Engineer: The target is nitrogen regulatory protein P-II from Nitrospira: MKTLIIVARDSMISDLEELLQSNGVKAYTIMSNVMGKGVTGRVFGTFLNPDTNAIIFAVLPPDQADKAVSALQTLHATRKASSCDTPIPLKVFSFPCEEHV

The starting binder is a nanobody: QVQLVESGGGLVQAGGSLRLSCAASRRGVFIYAIAWFRQAPGKEREFVAKIIKLFGELTYGDSVKGRFTISRDKGKNTVYLQMDSLKPEDTAVYYCAAGTGFDLSSAEEAFDYWGQGTQVTVSS

In silico complex, binder last:
């Protein structure tokens, strides 16, 4: 098994769900409305700046995780090519894990 | 598969405004970009505007920049084209198109799925 962790903005959740589902990921957990601190500062959900961070968490067979990671890497690379040094609010991590229950 | 349904076309006086809608439904594929194209009688299909999902990048054709605005409902595949300061040369069939191949191009070939079109007629 692999654990997949996606760190993004709350405003990106529905589009990320669409991407995951289209790559065969049917089960995942979303933690929304989370505060984060990046290199450029903290993100808080306020009236003037309502967007906050979100985390999508999934435990997947390795082939399914690798497919999802590949799609996310392609998307990130496409954005980086078009965004002159603008930080991209998308981080993707995966690591092997054992599911005990 | 993707189905695209345009609505909001019609007849409008020059200088007027019109808002087009594109409702996209999908099965088993991620829509990366949604765009508007138009085709006037006897002319090639012309790029109007596009929005890249997820990061929200907008691109406009030169002939409509400053007059047309593309937008979408947050987290949905419904896209709008607000057309202001309309001119007779904006008369065309307007098509909604969807791209799934992570392509940044505004050429027709970057878009895999197309709607049936909606007529916009701008009278003098």
């Amino acid at each position: 098994m692999k654990t997949l962790i996606i760190v993004a903005r709350d405003s990106m959740i529905s589009d990320l769900e669409e991407l995951l589902q289209s790559n065969g990921v049917k089960a995942y957990t979303i933690m929304s409305n989370v505060m984060g601190k990046g290199v450029t500062g903290r993100v808080f959900g306020t009236f003037l700046n309502p967007d906050t961070n979100a985390i999508i968490f999934a435990v997947l067979p390795p082939d399914q995780a690798d497919k999802a990671v590949s799609a996310l890497q392609t998307l990130h690379a496409t954005r980086k090519a078009s965004s002159c040094d603008t930080p991209i609010p998308l981080k993707v991590f995966s690591f092997p894990c054992e599911e005990h229950v | 598969q993707v189905q695209l349904v345009e609505s909001g076309g019609g007849l409008v006086q020059a200088g007027g405004s019109l808002r087009l809608s594109c409702a996209a439904s999908r099965r088993g594929v991620f829509i990366y970009a949604i765009a508007w194209f138009r085709q006037a009688p006897g002319k090639e299909r012309e790029f109007v505007a596009k929005i890249i999902k997820l990061f929200g990048e907008l691109t406009y054709g030169d002939s409509v920049k400053g007059r047309f605005t593309i937008s979408r409902d947050k987290g949905k595949n419904t896209v709008y084209l607000q057309m202001d300061s309309l001119k007779p040369e904006d008369t065309a069939v307007y098509y909604c198109a969807a791209g799934t191949g992570f392509d940044l191009s505004s050429a027709e070939e970057a878009f895999d799925y197309w709607g049936q079109g909606t007529q916009v007629t701008v009278s003098s």

How does it sit?

Analyst: All structures and binding outcomes here are computed, not measured. Numbering runs sequentially along each chain, without an antibody scheme.

The binder covers a mostly helical surface. Its Phe30 and Tyr32 in CDR1, Leu54 and Phe55 in CDR2, and Phe102 in CDR3 meet a hydrophobic patch that includes target Met12, Leu16, Leu19 and Leu75. Binder Arg26, Lys53 and Arg72 pair with the target's acidic Glu18 or Asp15, and binder Glu57 with target Arg79.

Engineer: Would you expect F30P to destabilise the complex?

Analyst: Yes, it is likely much less stable. Binder Phe30 rests against target Glu18 and Leu19, and with proline no reliable pose emerges. Losing the ring and constraining the CDR1 backbone could both contribute.

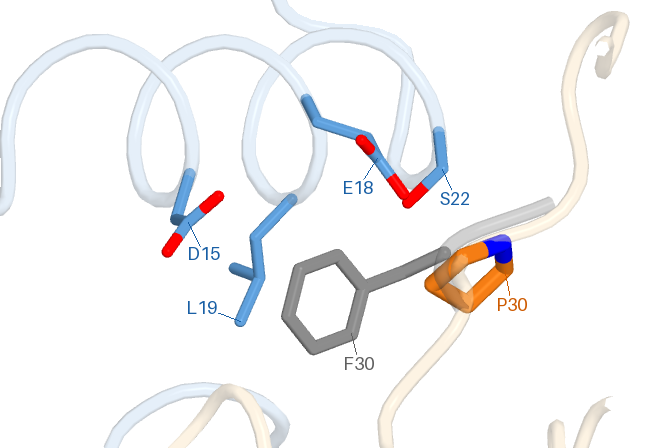
F30P overlaid on the earlier pose, with the old side chain gray, the new one orange, and target residues including Glu18 and Leu19 blue. These views use one predicted model apiece and draw its polar contacts as dashes; the text goes by what most predictions agree on, which may be fewer bonds.

Engineer: If we make I31K, do we lose affinity?

Analyst: Yes, predicted affinity falls sharply. In CDR1, Ile31 hydrogen-bonds through its backbone to target Glu18. Lysine might seem suited to that acidic neighbour, but the variant cannot be placed with confidence. Perhaps isoleucine helps shape the loop.

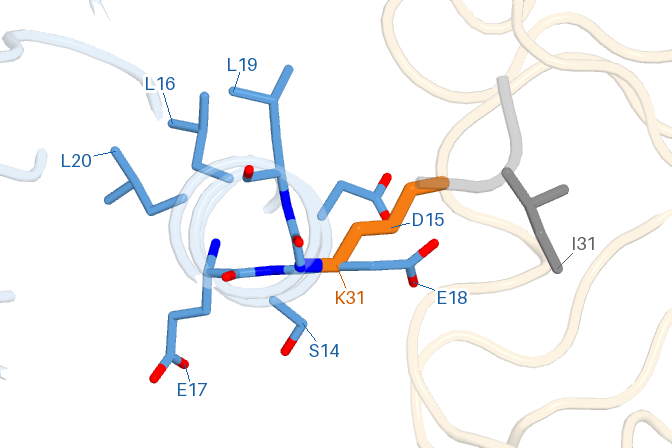
I31K overlaid on the earlier pose, beside target Ser14 through Leu20.

Engineer: Is the L54I variant better, worse or a tie?

Analyst: Better, by prediction, so it becomes the current lead. Both side chains at this CDR2 position touch target Met12, Asp15, Leu16 and Leu75. The backbone hydrogen bond to Asp15 goes, while binder Lys53 trades packing against that aspartate for a salt bridge. Branching nearer the backbone may seat the loop more favorably.

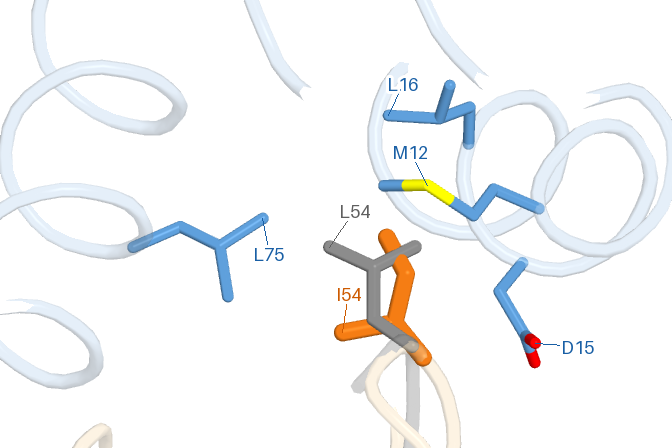
L54I among target Met12, Asp15, Leu16 and Leu75.

Engineer: Would E57D destabilise the complex?

Analyst: No, it is likely stabilised, and L54I+E57D becomes the current lead. This CDR2 residue keeps its salt bridge to target Arg79 and now also lies against it, giving up a hydrogen bond to target Ser82. Binder Phe102 gains contact with target Thr78. The shorter acid may allow a closer fit.

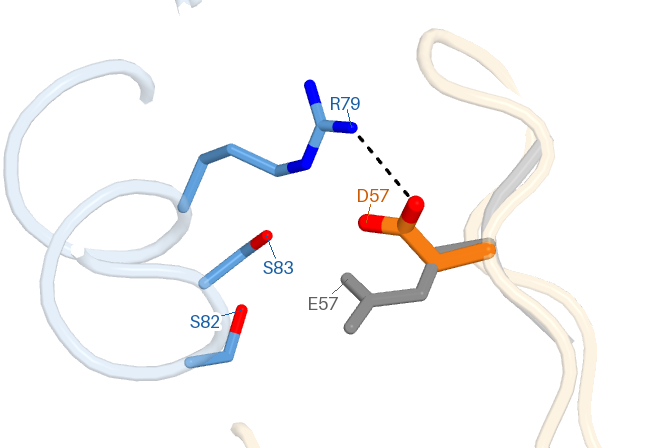
E57D with target Arg79, Ser82 and Ser83.

Engineer: Does F55L cost affinity?

Analyst: Yes, the predicted loss is large. At this CDR2 position, leucine still touches target Leu75, Arg79 and Ile88 but misses Met12. Binder Asp57 loses its packing against Arg79, and binder Gly75 its backbone hydrogen bond to target Ser14. Hydrophobicity without the ring's reach seems insufficient.

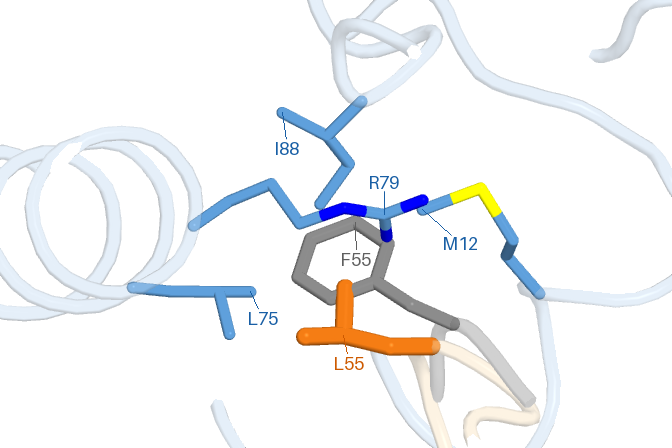
F55L with target Met12, Leu75, Arg79 and Ile88.

Engineer: How would you tag F30E: better, worse or tie?

Analyst: Far worse in the predictions. In the current lead, Phe30 lies across target Asp15, Glu18 and Leu19. Glutamate yields no dependable pose, plausibly because it removes the ring and brings negative charge beside two acids.

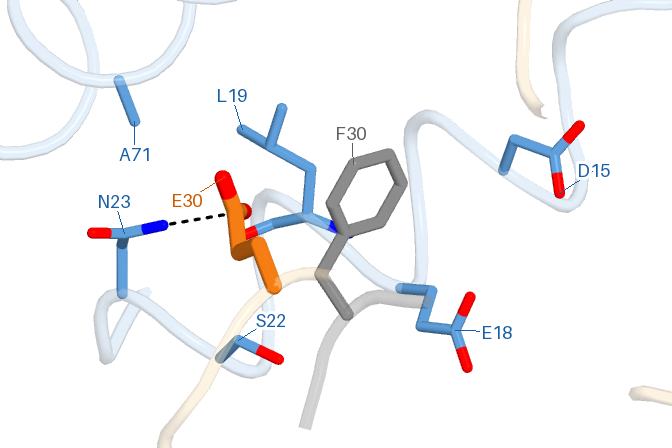
F30E near target Asp15, Glu18 and Leu19.

Engineer: Would you expect F102M to destabilise the complex?

Analyst: No, stability likely stays about the same, and the current lead stands. In CDR3, Phe102 touches target Leu19, Thr74, Leu75 and Thr78. Methionine keeps Thr74 and Leu75, and binder Phe30 now reaches Leu75 too, which may compensate. A flexible nonpolar side chain appears adequate.

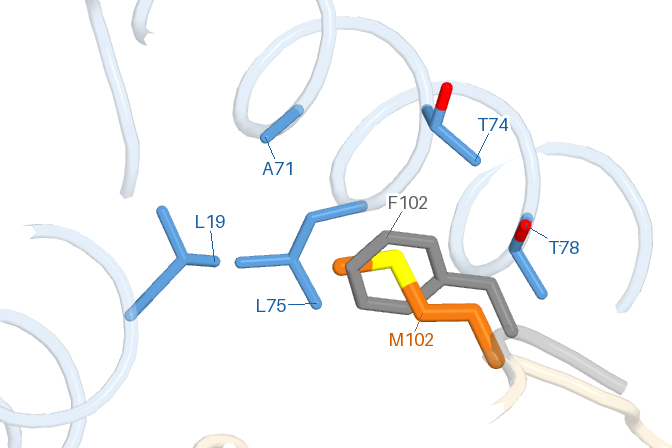
F102M with target Leu19, Thr74, Leu75 and Thr78.

Engineer: If we make I54H, do we lose affinity?

Analyst: Yes, computed affinity drops steeply. Binder Ile54 nestles among target Met12, Asp15, Leu16 and Leu75, whereas the histidine variant has no trustworthy placement. A polar ring probably fits this largely nonpolar site poorly.

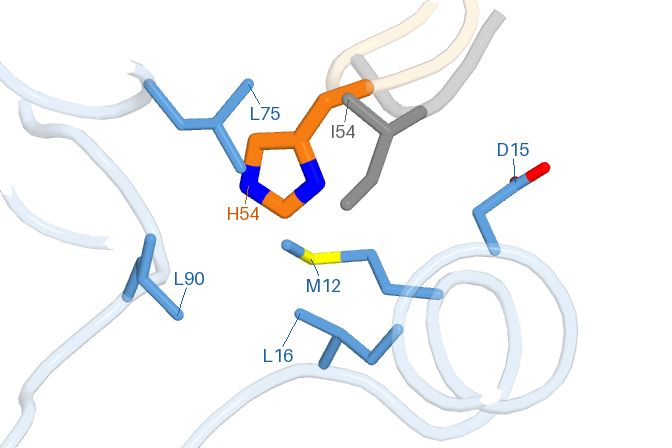
I54H overlaid on the earlier pose, with target Met12, Asp15, Leu16 and Leu75.

Engineer: Better, worse or tie for F30D?

Analyst: Far worse, as modelled. The binder's ring against target Asp15, Glu18 and Leu19 is gone, and the pose becomes uncertain. Charge repulsion may contribute, but proline also fares badly, so the missing aromatic surface is the likelier common cause.

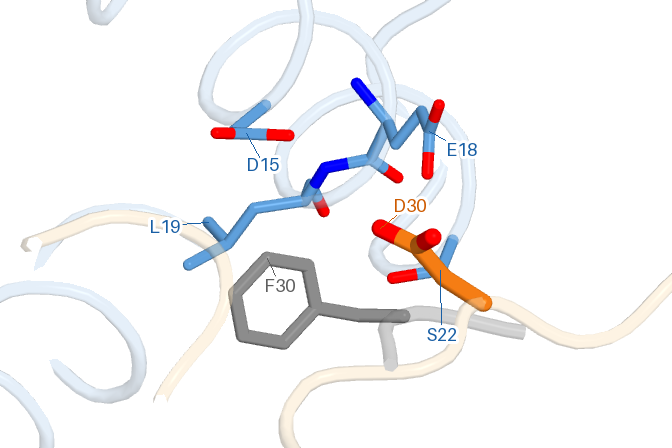
F30D with target Asp15, Glu18, Leu19 and Ser22.

Engineer: Would F102R destabilise the complex?

Analyst: Yes, likely by a wide margin. Arginine touches and hydrogen-bonds to target Thr74 but abandons Leu19, Leu75 and Thr78. Binder Ile31 loses its bond to target Glu18, and binder Lys53 its bridge to target Asp15. Since methionine is tolerated, charge in a nonpolar site is the probable problem.

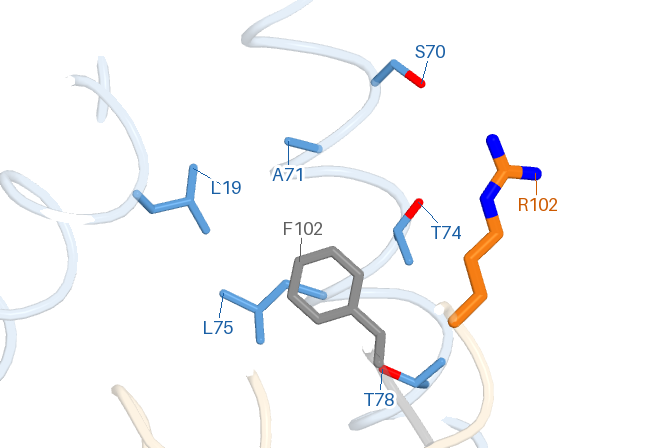
F102R with target Leu19, Thr74, Leu75 and Thr78.

Engineer: Do we lose affinity with V29Y?

Analyst: No, predicted affinity is roughly kept, and the current lead is unchanged. Valine and tyrosine at this CDR1 position both only graze target Glu18 and Ser22, so the added ring seems to find little to grip.

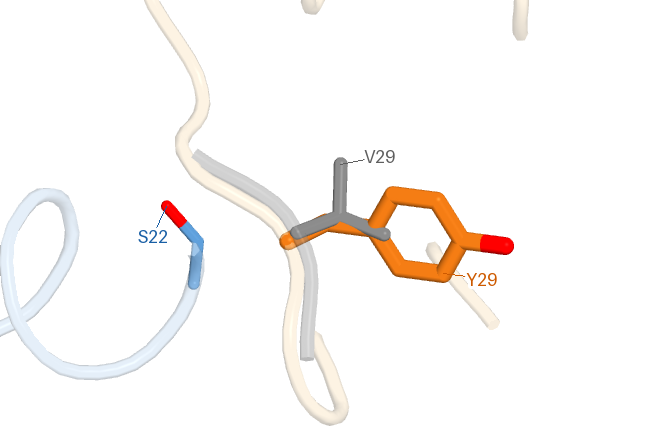
V29Y beside target Ser22.

Engineer: Tag K53R as better, worse or tie.

Analyst: Worse, by prediction. Arginine keeps this CDR2 position's salt bridges to target Asp15 and Glu18 and adds packing against Asp15. Other contacts appear too, but binder Phe30 leaves Asp15, binder Ile31 loses its bond to Glu18, and binder Asp57 its packing against target Arg79. The bulkier charged group may displace its neighbours.

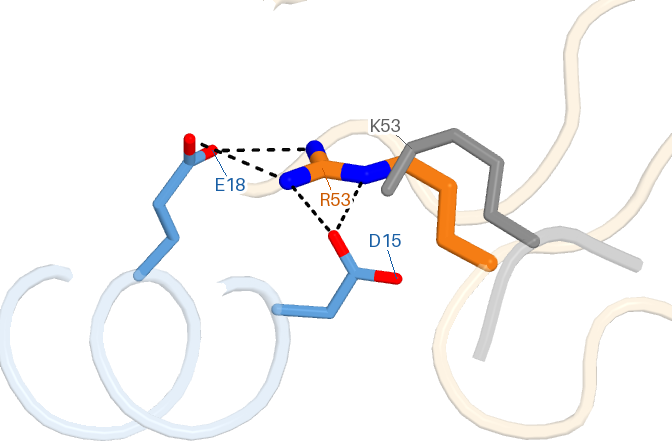
K53R with target Asp15 and Glu18.

Engineer: Would you expect I54L to destabilise the complex?

Analyst: Yes, it is likely destabilised. Restoring leucine keeps the same target partners, but binder Phe30, Gly75 and Phe102 lose contact with target Asp15, Ser14 and Thr78 respectively. Isoleucine's advantage thus persists alongside binder Asp57, perhaps through how it positions the rest of the interface.

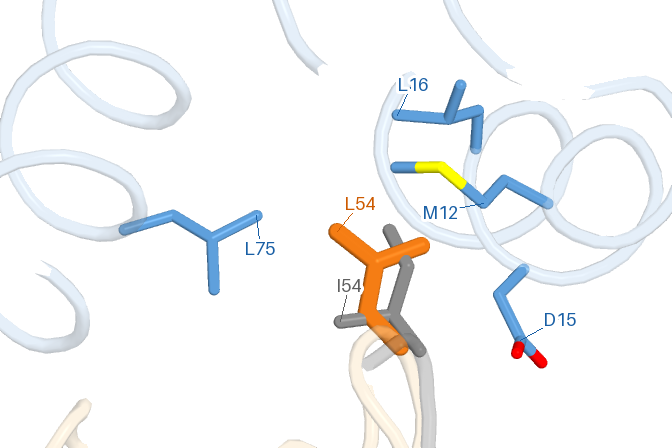
I54L among target Met12, Asp15, Leu16 and Leu75.

Engineer: If we make I31Y, does affinity fall?

Analyst: Yes, a large fall is predicted. The backbone bond to target Glu18 disappears, and tyrosine finds no lasting partner. Binder Lys53 also loses its salt bridge to target Asp15. Together with I31K, this suggests that a side chain can matter by holding its backbone in place.

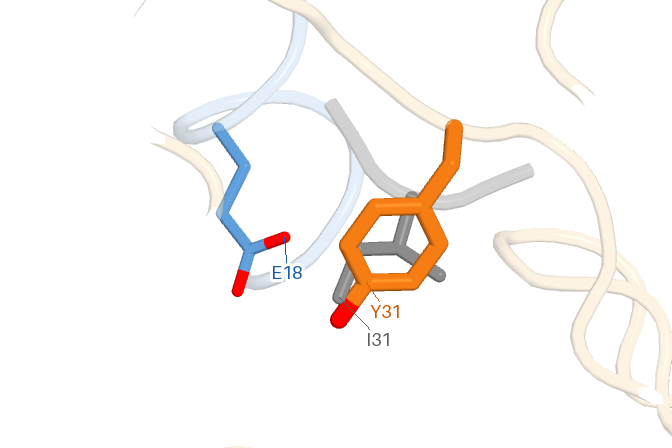
I31Y beside target Glu18.

Engineer: Is F55D better, worse or a tie?

Analyst: Worse, as computed. Aspartate loses target Met12 and Leu75, keeps Ile88 and Arg79, and forms a salt bridge with that arginine, which binder Tyr32 now engages too. These polar gains may explain why it suffers less than leucine does.

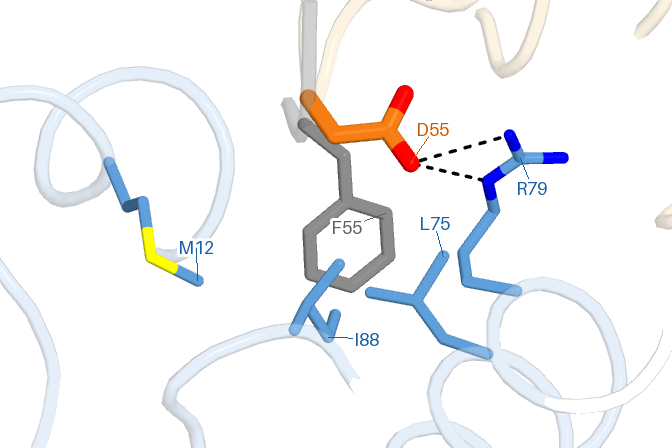
F55D with target Met12, Leu75, Arg79 and Ile88.

Engineer: Would F55Y destabilise the complex?

Analyst: Yes, it likely would. Tyrosine keeps all of phenylalanine's partners and adds a hydrogen bond to the backbone of target Leu75, yet binder Phe102 loses target Leu19 and Thr78. Accommodating the hydroxyl may cost packing elsewhere.

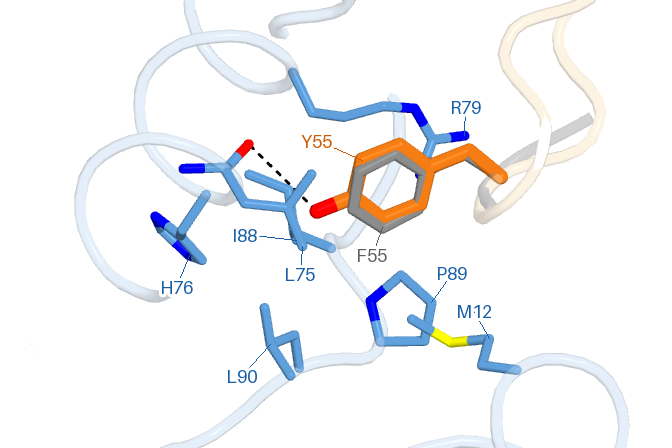
F55Y near target Met12, Leu75, Arg79 and Ile88.

Engineer: Which design comes out best overall?

Analyst: L54I+E57D, which is predicted to be far better than the start, with moderate confidence in its interface: QVQLVESGGGLVQAGGSLRLSCAASRRGVFIYAIAWFRQAPGKEREFVAKIIKIFGDLTYGDSVKGRFTISRDKGKNTVYLQMDSLKPEDTAVYYCAAGTGFDLSSAEEAFDYWGQGTQVTVSS

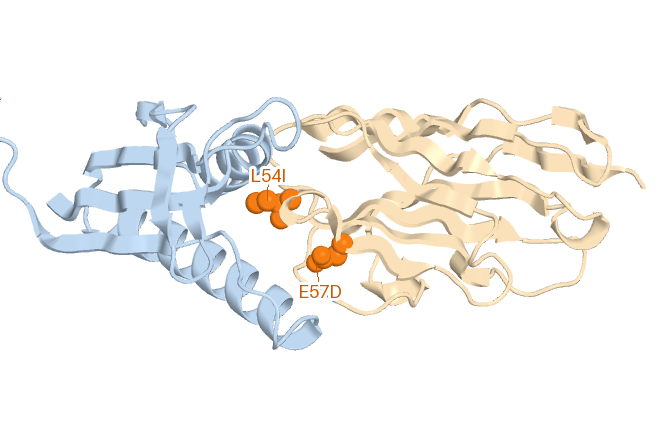
The whole final complex, with the target pale blue, the binder pale orange, and binder Ile54 and Asp57 as orange spheres.

Engineer: What does this target want from a binder?

Analyst: The predictions favor closely fitted nonpolar side chains on its hydrophobic patch: isoleucine at binder position 54, phenylalanine at 30 and 55, and phenylalanine or methionine at 102. Around them they favor compact complementary charges, with lysine over arginine at 53 for target Asp15 and Glu18, and aspartate over glutamate at 57 for target Arg79. Binder Ile31 is worth keeping, while peripheral position 29 tolerates tyrosine.

They disfavor charged or polar substitutions at the nonpolar positions, proline at 30 and leucine at 55. An added hydrogen bond or salt bridge need not help when it comes at the expense of existing packing.